Interviewer: A phenylalanine on one of the target's helices sits among several binder side chains. The target is a late embryogenesis abundant protein with an LEA-2 subgroup domain, from a Gemmatimonadales bacterium, and the binder is a nanobody.

The target sequence is: MIRSVRLRSLGRTCTALAAAGLMTGCAALSSVAALRQVAFDLDGVTRVELAGVDLTRVRGYEDLSPLDAFRIGTALARGALPLEMVLDVRADNPGGNPEARLLALEWDLFLEGRRTVSGELSQALALPSGVSTQIPLLVRLELLEFFDGSARDLVNLAAGLAGVGGEPVAVRLDATPTVDTPIGPIRYPRPISMGSTVGSSGNLPRAP

The starting nanobody, numbered sequentially along its chain, is: EVQLVESGGGLVQAGGSLRLSCVASGINLSFEVMAWYRQPPGNERDWVATIFSSYIAYADSVKGRFTVSRDNAKNTLYLQMNSLEPEDTATYYCWDFTDNIWGQGTLVTVSS

The predicted pose of the binder on its target:
């Protein structure tokens, strides 16, 4: 629900489109007004690092080299277990739509049903008509703020994010895109929930 | 049943040395990421050292004075503490990070 600045932009954009697009007629404006929103979905997690150790292709704790287990254990001993992950978001602009631009993507990340960190992508990206556009989101968080457990449990959680093997971990991204269209910028009225709902959220340890 | 039992603590004068032991049962230490922690009186636990395989890391406050070693045949982890200072006074714990198992601790008191 855009109440002030965006309503003026939408009104001027619509007037300009009507004036410039009269050659295409009211059918073209009706087509724009009836256009499907750009669809957003999560293709997966393409990279996972825990305390600087790449877990993207690791199935679980038992697959770690001794050096990698040592690095993670030492970080845990120091009370910090930074997690970096790349979420691969897909924006699908249907073939009937004109070219659009993603202006902003506000998001909340949930791991195993637990709300963790939030962020915003503020980089404008072209969304060509009829094309799926990949939008990598780099997310950094301190895993120990949200989860507790042994090195085995925490490694297994992080390794399950990329879904190579072992026990799958549920990843959900609630995102609110702002998309620039011929009728002006449109901020989606509700967050779009993306990602896997398969999970064992009841089985993961929690910090007290 | 997994147990870690620390021993070797006691009273020592500043500048002295002690060797702590951590005997493990129910696990094989060579497959575990192990650590030494200490808890000074009235304070939170501080990390001292981590060992796994041939890799060892030390906290800056003990580097050069403390040495971690392991005897796999005895399934025992050691902490050799040299040049002890009053601020080294603490209960010392060994910790299995792989499976999150703690010992009961052994008290070290360093008098000036």
């Amino acid at each position: 629900m855009i109440r002030s600045v965006r309503l003026r932009s939408l009104g001027r954009t619509c007037t300009a489109l009507a004036a410039a697009g009269l050659m295409t007629g009211c059918a073209a404006l009706s087509s724009v007004a009836a256009l499907r929103q750009v669809a957003f979905d999560l293709d997966g997690v393409t990279r996972v690092e825990l305390a600087g150790v790449d877990l993207t292709r690791v199935r679980g704790y038992e697959d770690l080299s001794p050096l990698d287990a040592f690095r993670i254990g030492t970080a845990l001993a120091r009370g910090a277990l930074p997690l970096e992950m790349v979420l691969d978001v897909r924006a699908d602009n249907p073939g009937g739509n004109p070219e659009a631009r993603l202006l902003a993507l506000e998001w909340d990340l949930f791991l195993e049903g637990r709300r963790t960190v939030s962020g915003e992508l503020s980089q404008a990206l072209a969304l060509p008509s009829g094309v799926s556009t990949q939008i990598p989101l780099l997310v950094r968080l301190e895993l120990l703020e949200f989860f507790d457990g042994s090195a085995r449990d925490l490694v297994n959680l992080a390794a399950g994010l990329a879904g190579v093997g072992g026990e799958p971990v549920a990843v959900r991204l609630d995102a609110t895109p702002t998309v620039d269209t011929p009728i002006g910028p449109i901020r989606y009225p509700r967050p779009i929930s993306m990602g896997s709902t398969v999970g064992s959220s009841g089985n993961l340890p929690r910090a007290p | 049943e997994v147990q870690l039992v620390e021993s070797g603590g006691g009273l020592v004068q500043a500048g002295g040395s002690l060797r702590l032991s951590c005997v493990a049962s129910g696990i094989n230490l060579s497959f575990e990421v192990m650590a030494w922690y200490r808890q000074p009186p009235g304070n939170e636990r501080d990390w001292v050292a981590t060992i796994f395989s041939s890799y060892i890391a030390y906290a800056d406050s003990v580097k050069g004075r403390f040495t971690v070693s392991r005897d796999n045949a005895k399934n025992t982890l050691y902490l050799q503490m040299n040049s002890l200072e009053p601020e080294d006074t603490a209960t010392y714990y060994c910790w299995d990070f792989t499976d999150n198992i703690w010992g009961q601790g052994t008290l070290v008191t360093v008098s000036s």

How do they meet?

Designer: That phenylalanine is the target's F70, and the binder's CDR2 lies against it. Framework residues meet the target's A77, while CDR3 reaches its Y61 and the stretch from S150 to R152. The structures and every effect on binding are computed, not measured.

Interviewer: Evaluate the binder mutant S53G/T98M: better, worse or equivalent?

Designer: Worse, by prediction. In the parent sequence, S53 in CDR2 only grazes the target's P66, while T98 in CDR3 hydrogen-bonds to Y61 and uses its backbone to bond with S150 and R152. Methionine has no hydroxyl, and glycine may loosen CDR2, but the mutant has no reliable pose to show which matters.

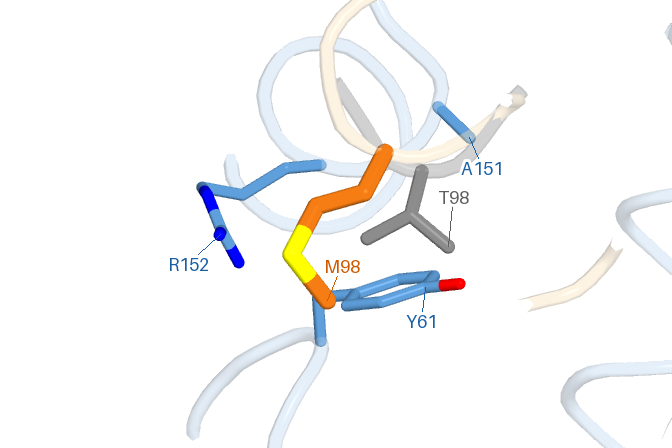
T98M near the target's Y61, A151 and R152, with the old side chain gray, the new one orange and target residues blue. Throughout, dashed lines are the polar contacts of just the one model drawn; the text counts only contacts that most of the models share.

Interviewer: Would you keep T98L alone or drop it?

Designer: Drop it; predicted binding suffers. Leucine packs against the target's Y61 and R152 and keeps the S150 bond, but loses the hydrogen bonds to Y61 and the R152 backbone. The binder's F97 also shifts from A77 toward L76 and A151. Nonpolar bulk seems a poor exchange for the hydroxyl.

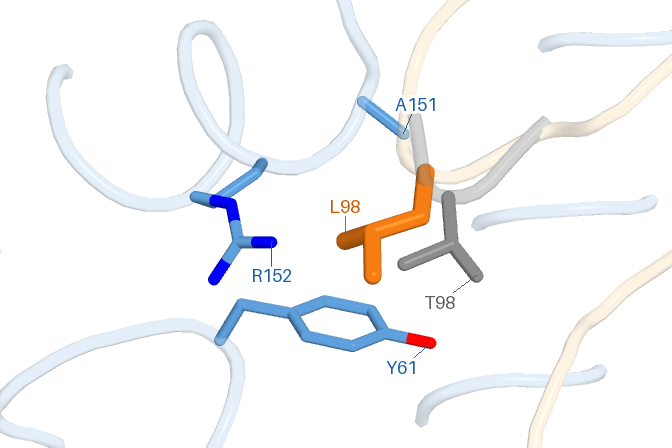
T98L with the target's Y61, A151 and R152.

Interviewer: Would T98I be worth adopting?

Designer: No, modelled binding declines. Isoleucine branches at the beta carbon as threonine does, yet it loses the same bonds as leucine. Branching alone apparently isn't enough.

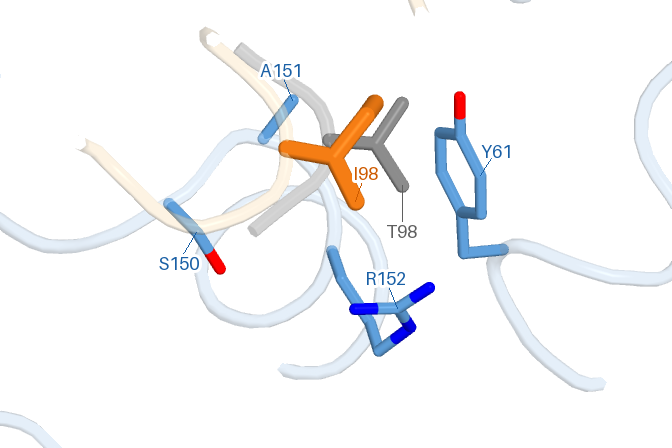
T98I with the target's Y61, S150, A151 and R152.

Interviewer: Is F52Y/T98I a gain or a loss?

Designer: A predicted loss. The binder's F52, in CDR2, normally rests on the target's P66, A69 and F70. Tyrosine adds a hydroxyl near that nonpolar patch, but the pose is uncertain and T98I already scores as a loss alone, so tyrosine's part is unknown.

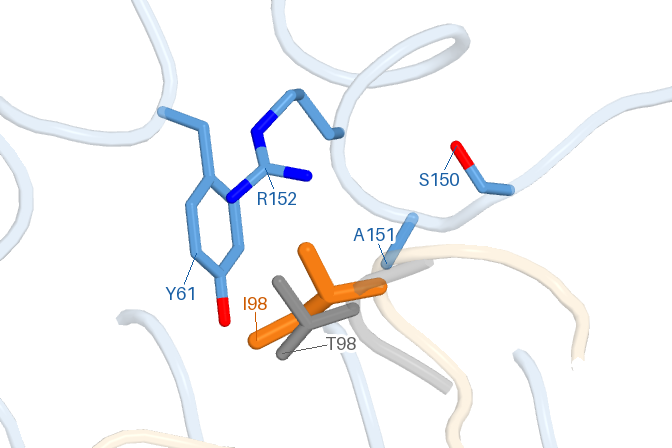
T98I from this double mutant, beside the target's Y61, S150, A151 and R152.

Interviewer: Does E32Q/I56T make the binder less effective?

Designer: No, it is predicted to be more effective, and it becomes the parent sequence. E32 in CDR1 has no steady contact, whereas glutamine brushes the target's R152. Position 56 in CDR2 just skims F70 either way. The binder's V33 gains packing on G73, and its F97 on L76, so the benefit may be indirect. Neither mutation can take the credit alone.

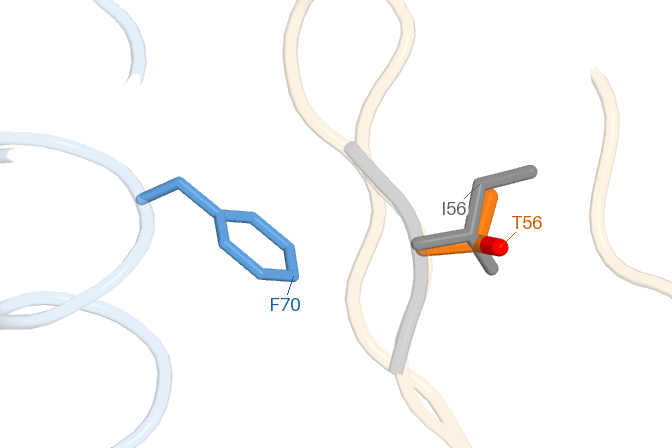
I56T beside the target's F70.

Interviewer: How does F52Y/D99W compare with this new parent sequence?

Designer: Far worse in the prediction. Y52 keeps the phenylalanine's contacts. The binder's D99, in CDR3, forms a salt bridge with the target's R152, and tryptophan can only lean against that arginine. T98 also loses its backbone bond to R152, and V33 leaves G73. I suspect the missing charge, though tyrosine may contribute.

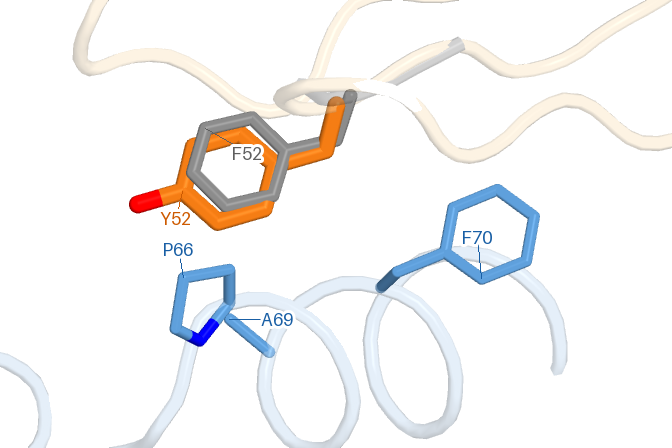
F52Y with the target's P66, A69 and F70.

Interviewer: Keep or drop T98V?

Designer: Drop it; computed binding weakens. Valine is nearly threonine's shape, with a methyl replacing the hydroxyl. It preserves the backbone bonds to the target's S150 and R152, yet the hydrogen bond to Y61 goes, as does V33's packing on G73. Leucine, isoleucine and valine all lack that Y61 bond, which suggests the hydroxyl itself matters.

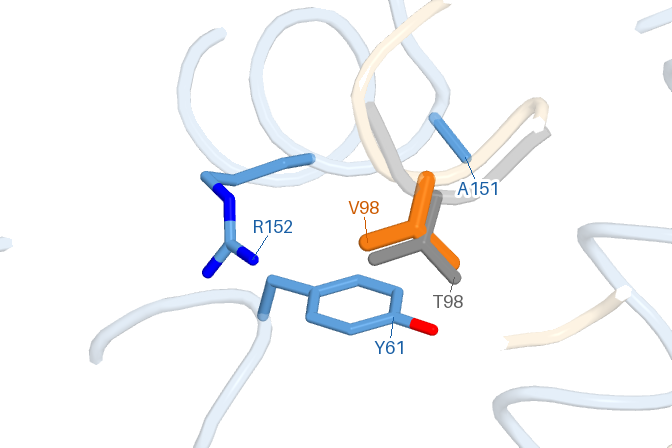
T98V with the target's Y61, A151 and R152.

Interviewer: Would adopting T50S/D99S help binding?

Designer: No, predicted binding falls sharply. The binder's T50, in CDR2, packs against the target's F70 and T74, and serine lacks its methyl. Serine at 99 has no charge to pair with R152. Either could hurt, and the mutant's placement is too uncertain to read new contacts.

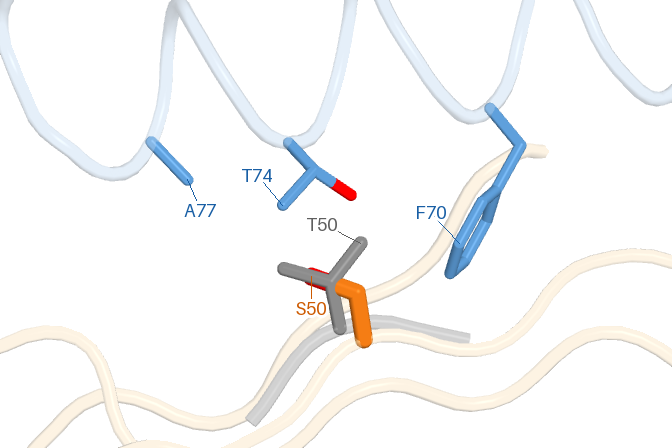
T50S with the target's F70, T74 and A77.

Interviewer: Gain or loss for Y55F/F97W?

Designer: A large predicted loss. In CDR2, F55 covers the target's P66, L67 and F70 just as tyrosine does. In CDR3, W97 keeps the packing on A77 and the backbone bond to A151, but loses L76. The larger ring may fit poorly against the helix, although the missing hydroxyl at 55 could also count.

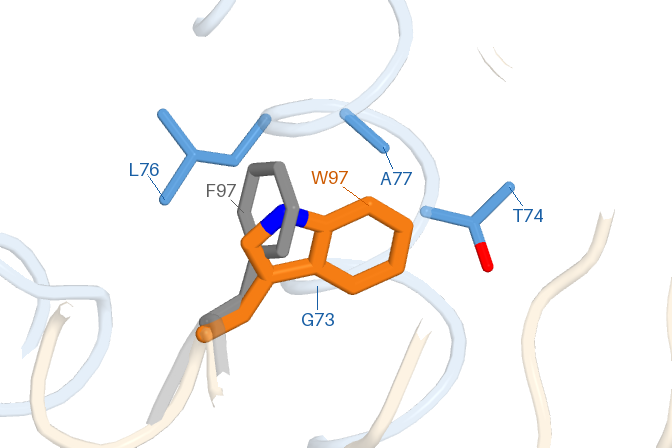
F97W with the target's G73, T74, L76 and A77.

Interviewer: Does Q32N/V33T weaken the binder?

Designer: Yes, greatly, according to the model. In CDR1, Q32 only brushes the target's R152, while V33 sits on A69 and G73. Asparagine shortens the reach, and threonine brings a hydroxyl to a nonpolar surface, where burying it could be costly. That remains conjecture, since no dependable pose emerges.

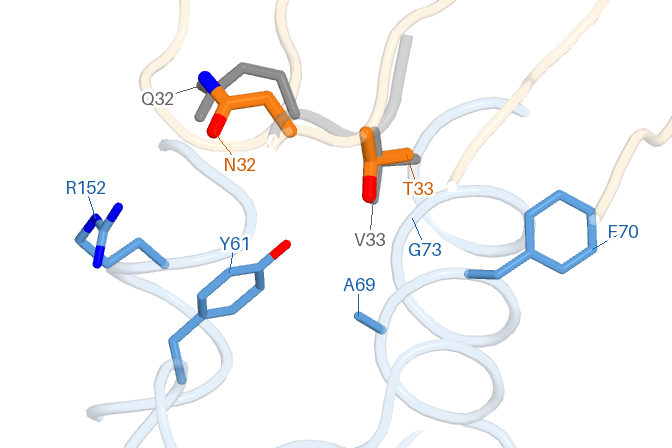
V33T and Q32N with the target's Y61, A69, F70, G73 and R152.

Interviewer: Evaluate F97L: better, worse or equivalent?

Designer: Far better, by prediction, and it joins the parent sequence. Leucine keeps phenylalanine's packing on the target's L76 and A77 and its backbone bond to A151, and adds contact with G73. Glycine and alanine leave a shallow spot on the helix, and a smaller, branched side chain probably settles there more easily than a rigid ring.

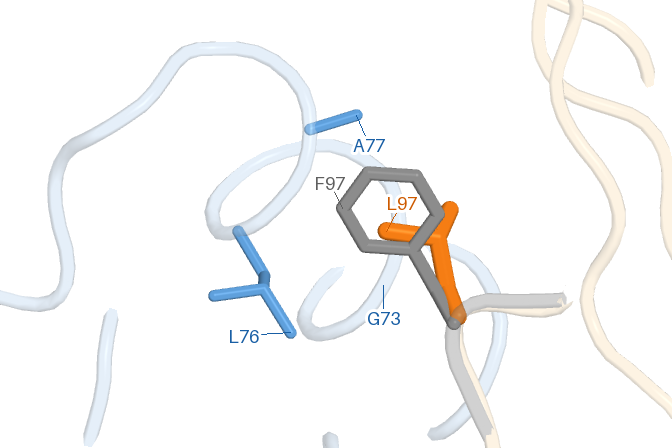
F97L with the target's G73, L76 and A77.

Interviewer: Would you keep Y55V/D99E?

Designer: I'd drop it; modelled binding suffers. Valine still touches the target's F70 but gives up P66 and L67, which the binder's tyrosine spans. Glutamate retains the salt bridge with R152. The lost coverage looks the likelier cause, though the longer acid isn't tested alone.

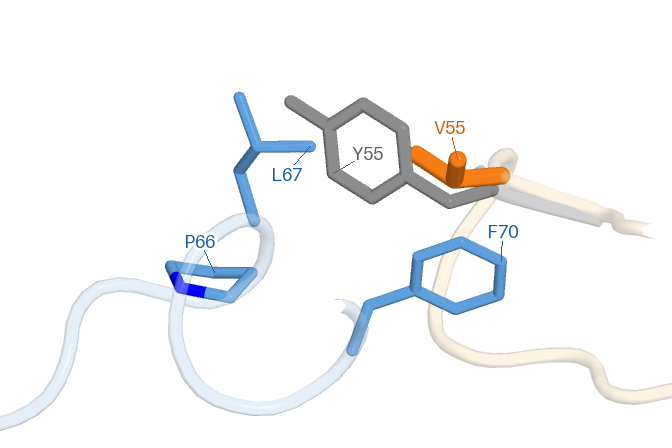
Y55V with the target's P66, L67 and F70.

Interviewer: Is F52Y/D99P worth adopting?

Designer: No, expected binding declines. Y52 again keeps the same partners. Proline gives up the salt bridge and only grazes the target's S150 and R152, while the binder's W95 picks up packing on A77. The lost charge pairing is a plausible cause. Every mutant with F52Y fares badly, but each also alters CDR3, so tyrosine's effect stays unresolved.

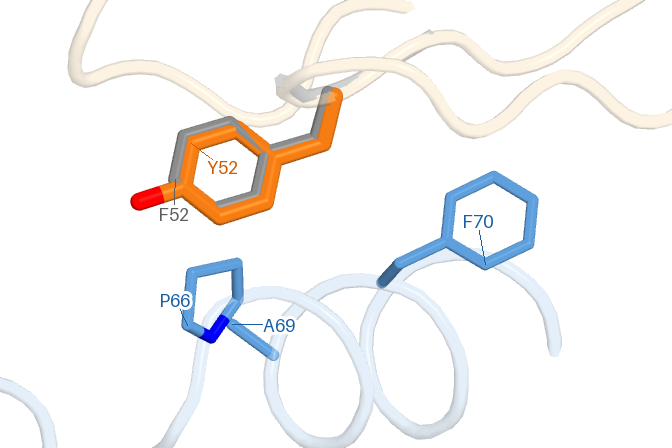
F52Y from this mutant, against the target's P66, A69 and F70.

Interviewer: Is A57F/T98K a gain or a loss?

Designer: A heavy loss in the model, with no trustworthy pose. The binder's A57, in CDR2, lies against the target's F70, where a ring could crowd it. Lysine at 98 replaces the hydroxyl that bonds to Y61 and brings positive charge near R152. Both are possible liabilities.

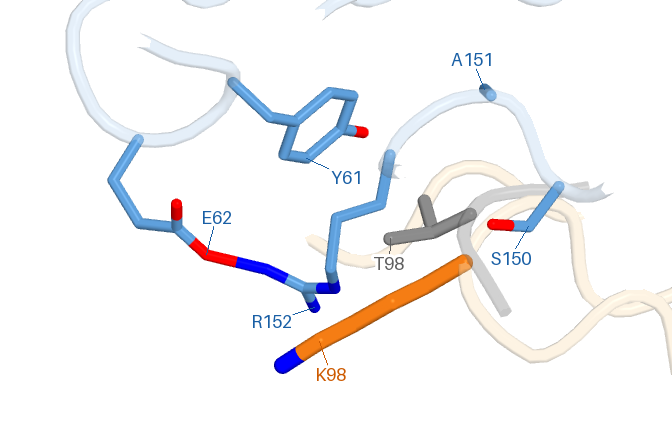
T98K, laid onto the parent sequence's pose, with the target's Y61, E62, S150, A151 and R152.

Interviewer: Does A57E/N100H make the binder less effective?

Designer: No, it is predicted to be about equally effective, and the parent sequence stays. Glutamate keeps the target's F70, adds T74 and forms a salt bridge with R78. In CDR3, N100 touches G149 and S150, whereas histidine keeps only S150, and L97 slips off G73. Gains and losses may cancel, or the new bridge may be worth little.

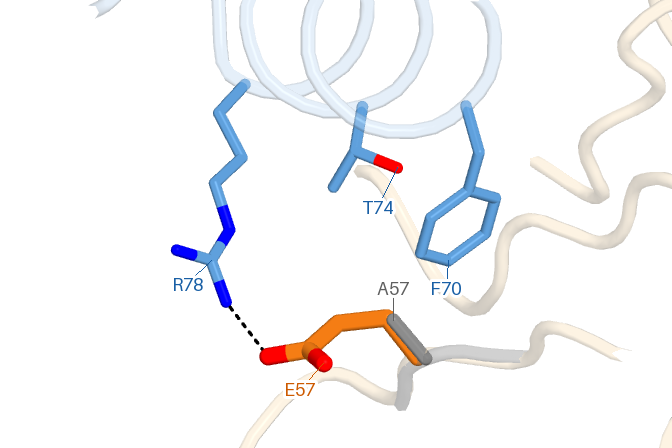
A57E with the target's F70, T74 and R78.

Interviewer: And A57V/L97F: better, worse or equivalent?

Designer: Far worse, as computed. Valine keeps the target's F70 and adds T74, but the binder's framework W47 loses T74. Phenylalanine at 97 gives up G73. Reversing F97L could account for much of the drop, so this says little about valine.

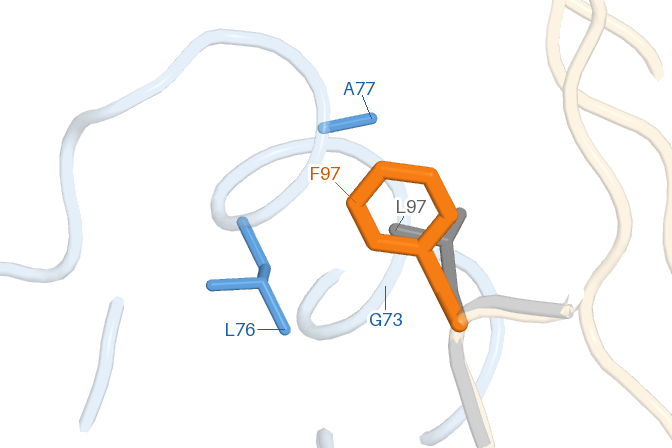
L97F with the target's G73, L76 and A77.

Interviewer: Which design comes out best overall?

Designer: The one carrying E32Q/I56T/F97L. It is predicted to bind far better than the start, with a confidently modelled interface.

Its sequence is: EVQLVESGGGLVQAGGSLRLSCVASGINLSFQVMAWYRQPPGNERDWVATIFSSYTAYADSVKGRFTVSRDNAKNTLYLQMNSLEPEDTATYYCWDLTDNIWGQGTLVTVSS

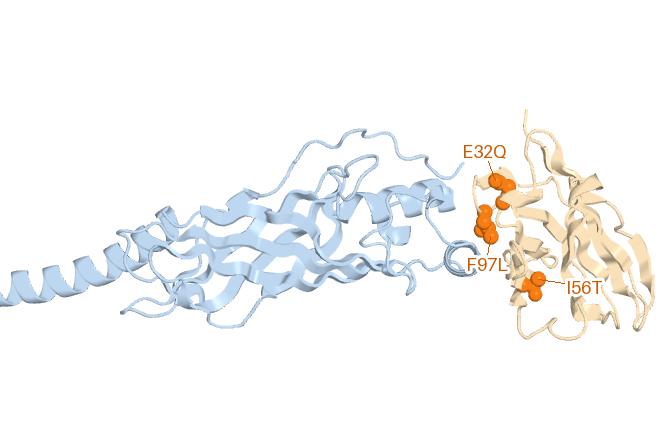
The final complex, with the target pale blue, the binder pale orange and the side chains that differ from the start as orange spheres.

Interviewer: So what does this target want from a binder?

Designer: The predictions favor nonpolar coverage of its helical face, with specific polar contacts alongside. The clearest preferences are in the binder's CDR3: leucine over phenylalanine at 97, against the target's G73, L76 and A77, and threonine at 98, whose hydroxyl bonds to Y61. The backbone of these residues bonds to the target's S150 to R152. An acid at binder position 99 also appears favored, pairing with R152, though that evidence comes from double mutants.

Around the target's F70, the best model keeps the binder's aromatic F52 and Y55 and small T50 and A57, with V33 on A69. Q32 and T56 are favored as a pair. The framework's Y37 bonds to the A77 backbone and W47 covers T74, A77 and R78, but neither is varied.

The predictions argue against nonpolar replacements at 98 and large rings at 97 and, less firmly, against losing the charge at 99 or shrinking 55. They also give no reason to assume that an added contact, even a salt bridge, improves the design.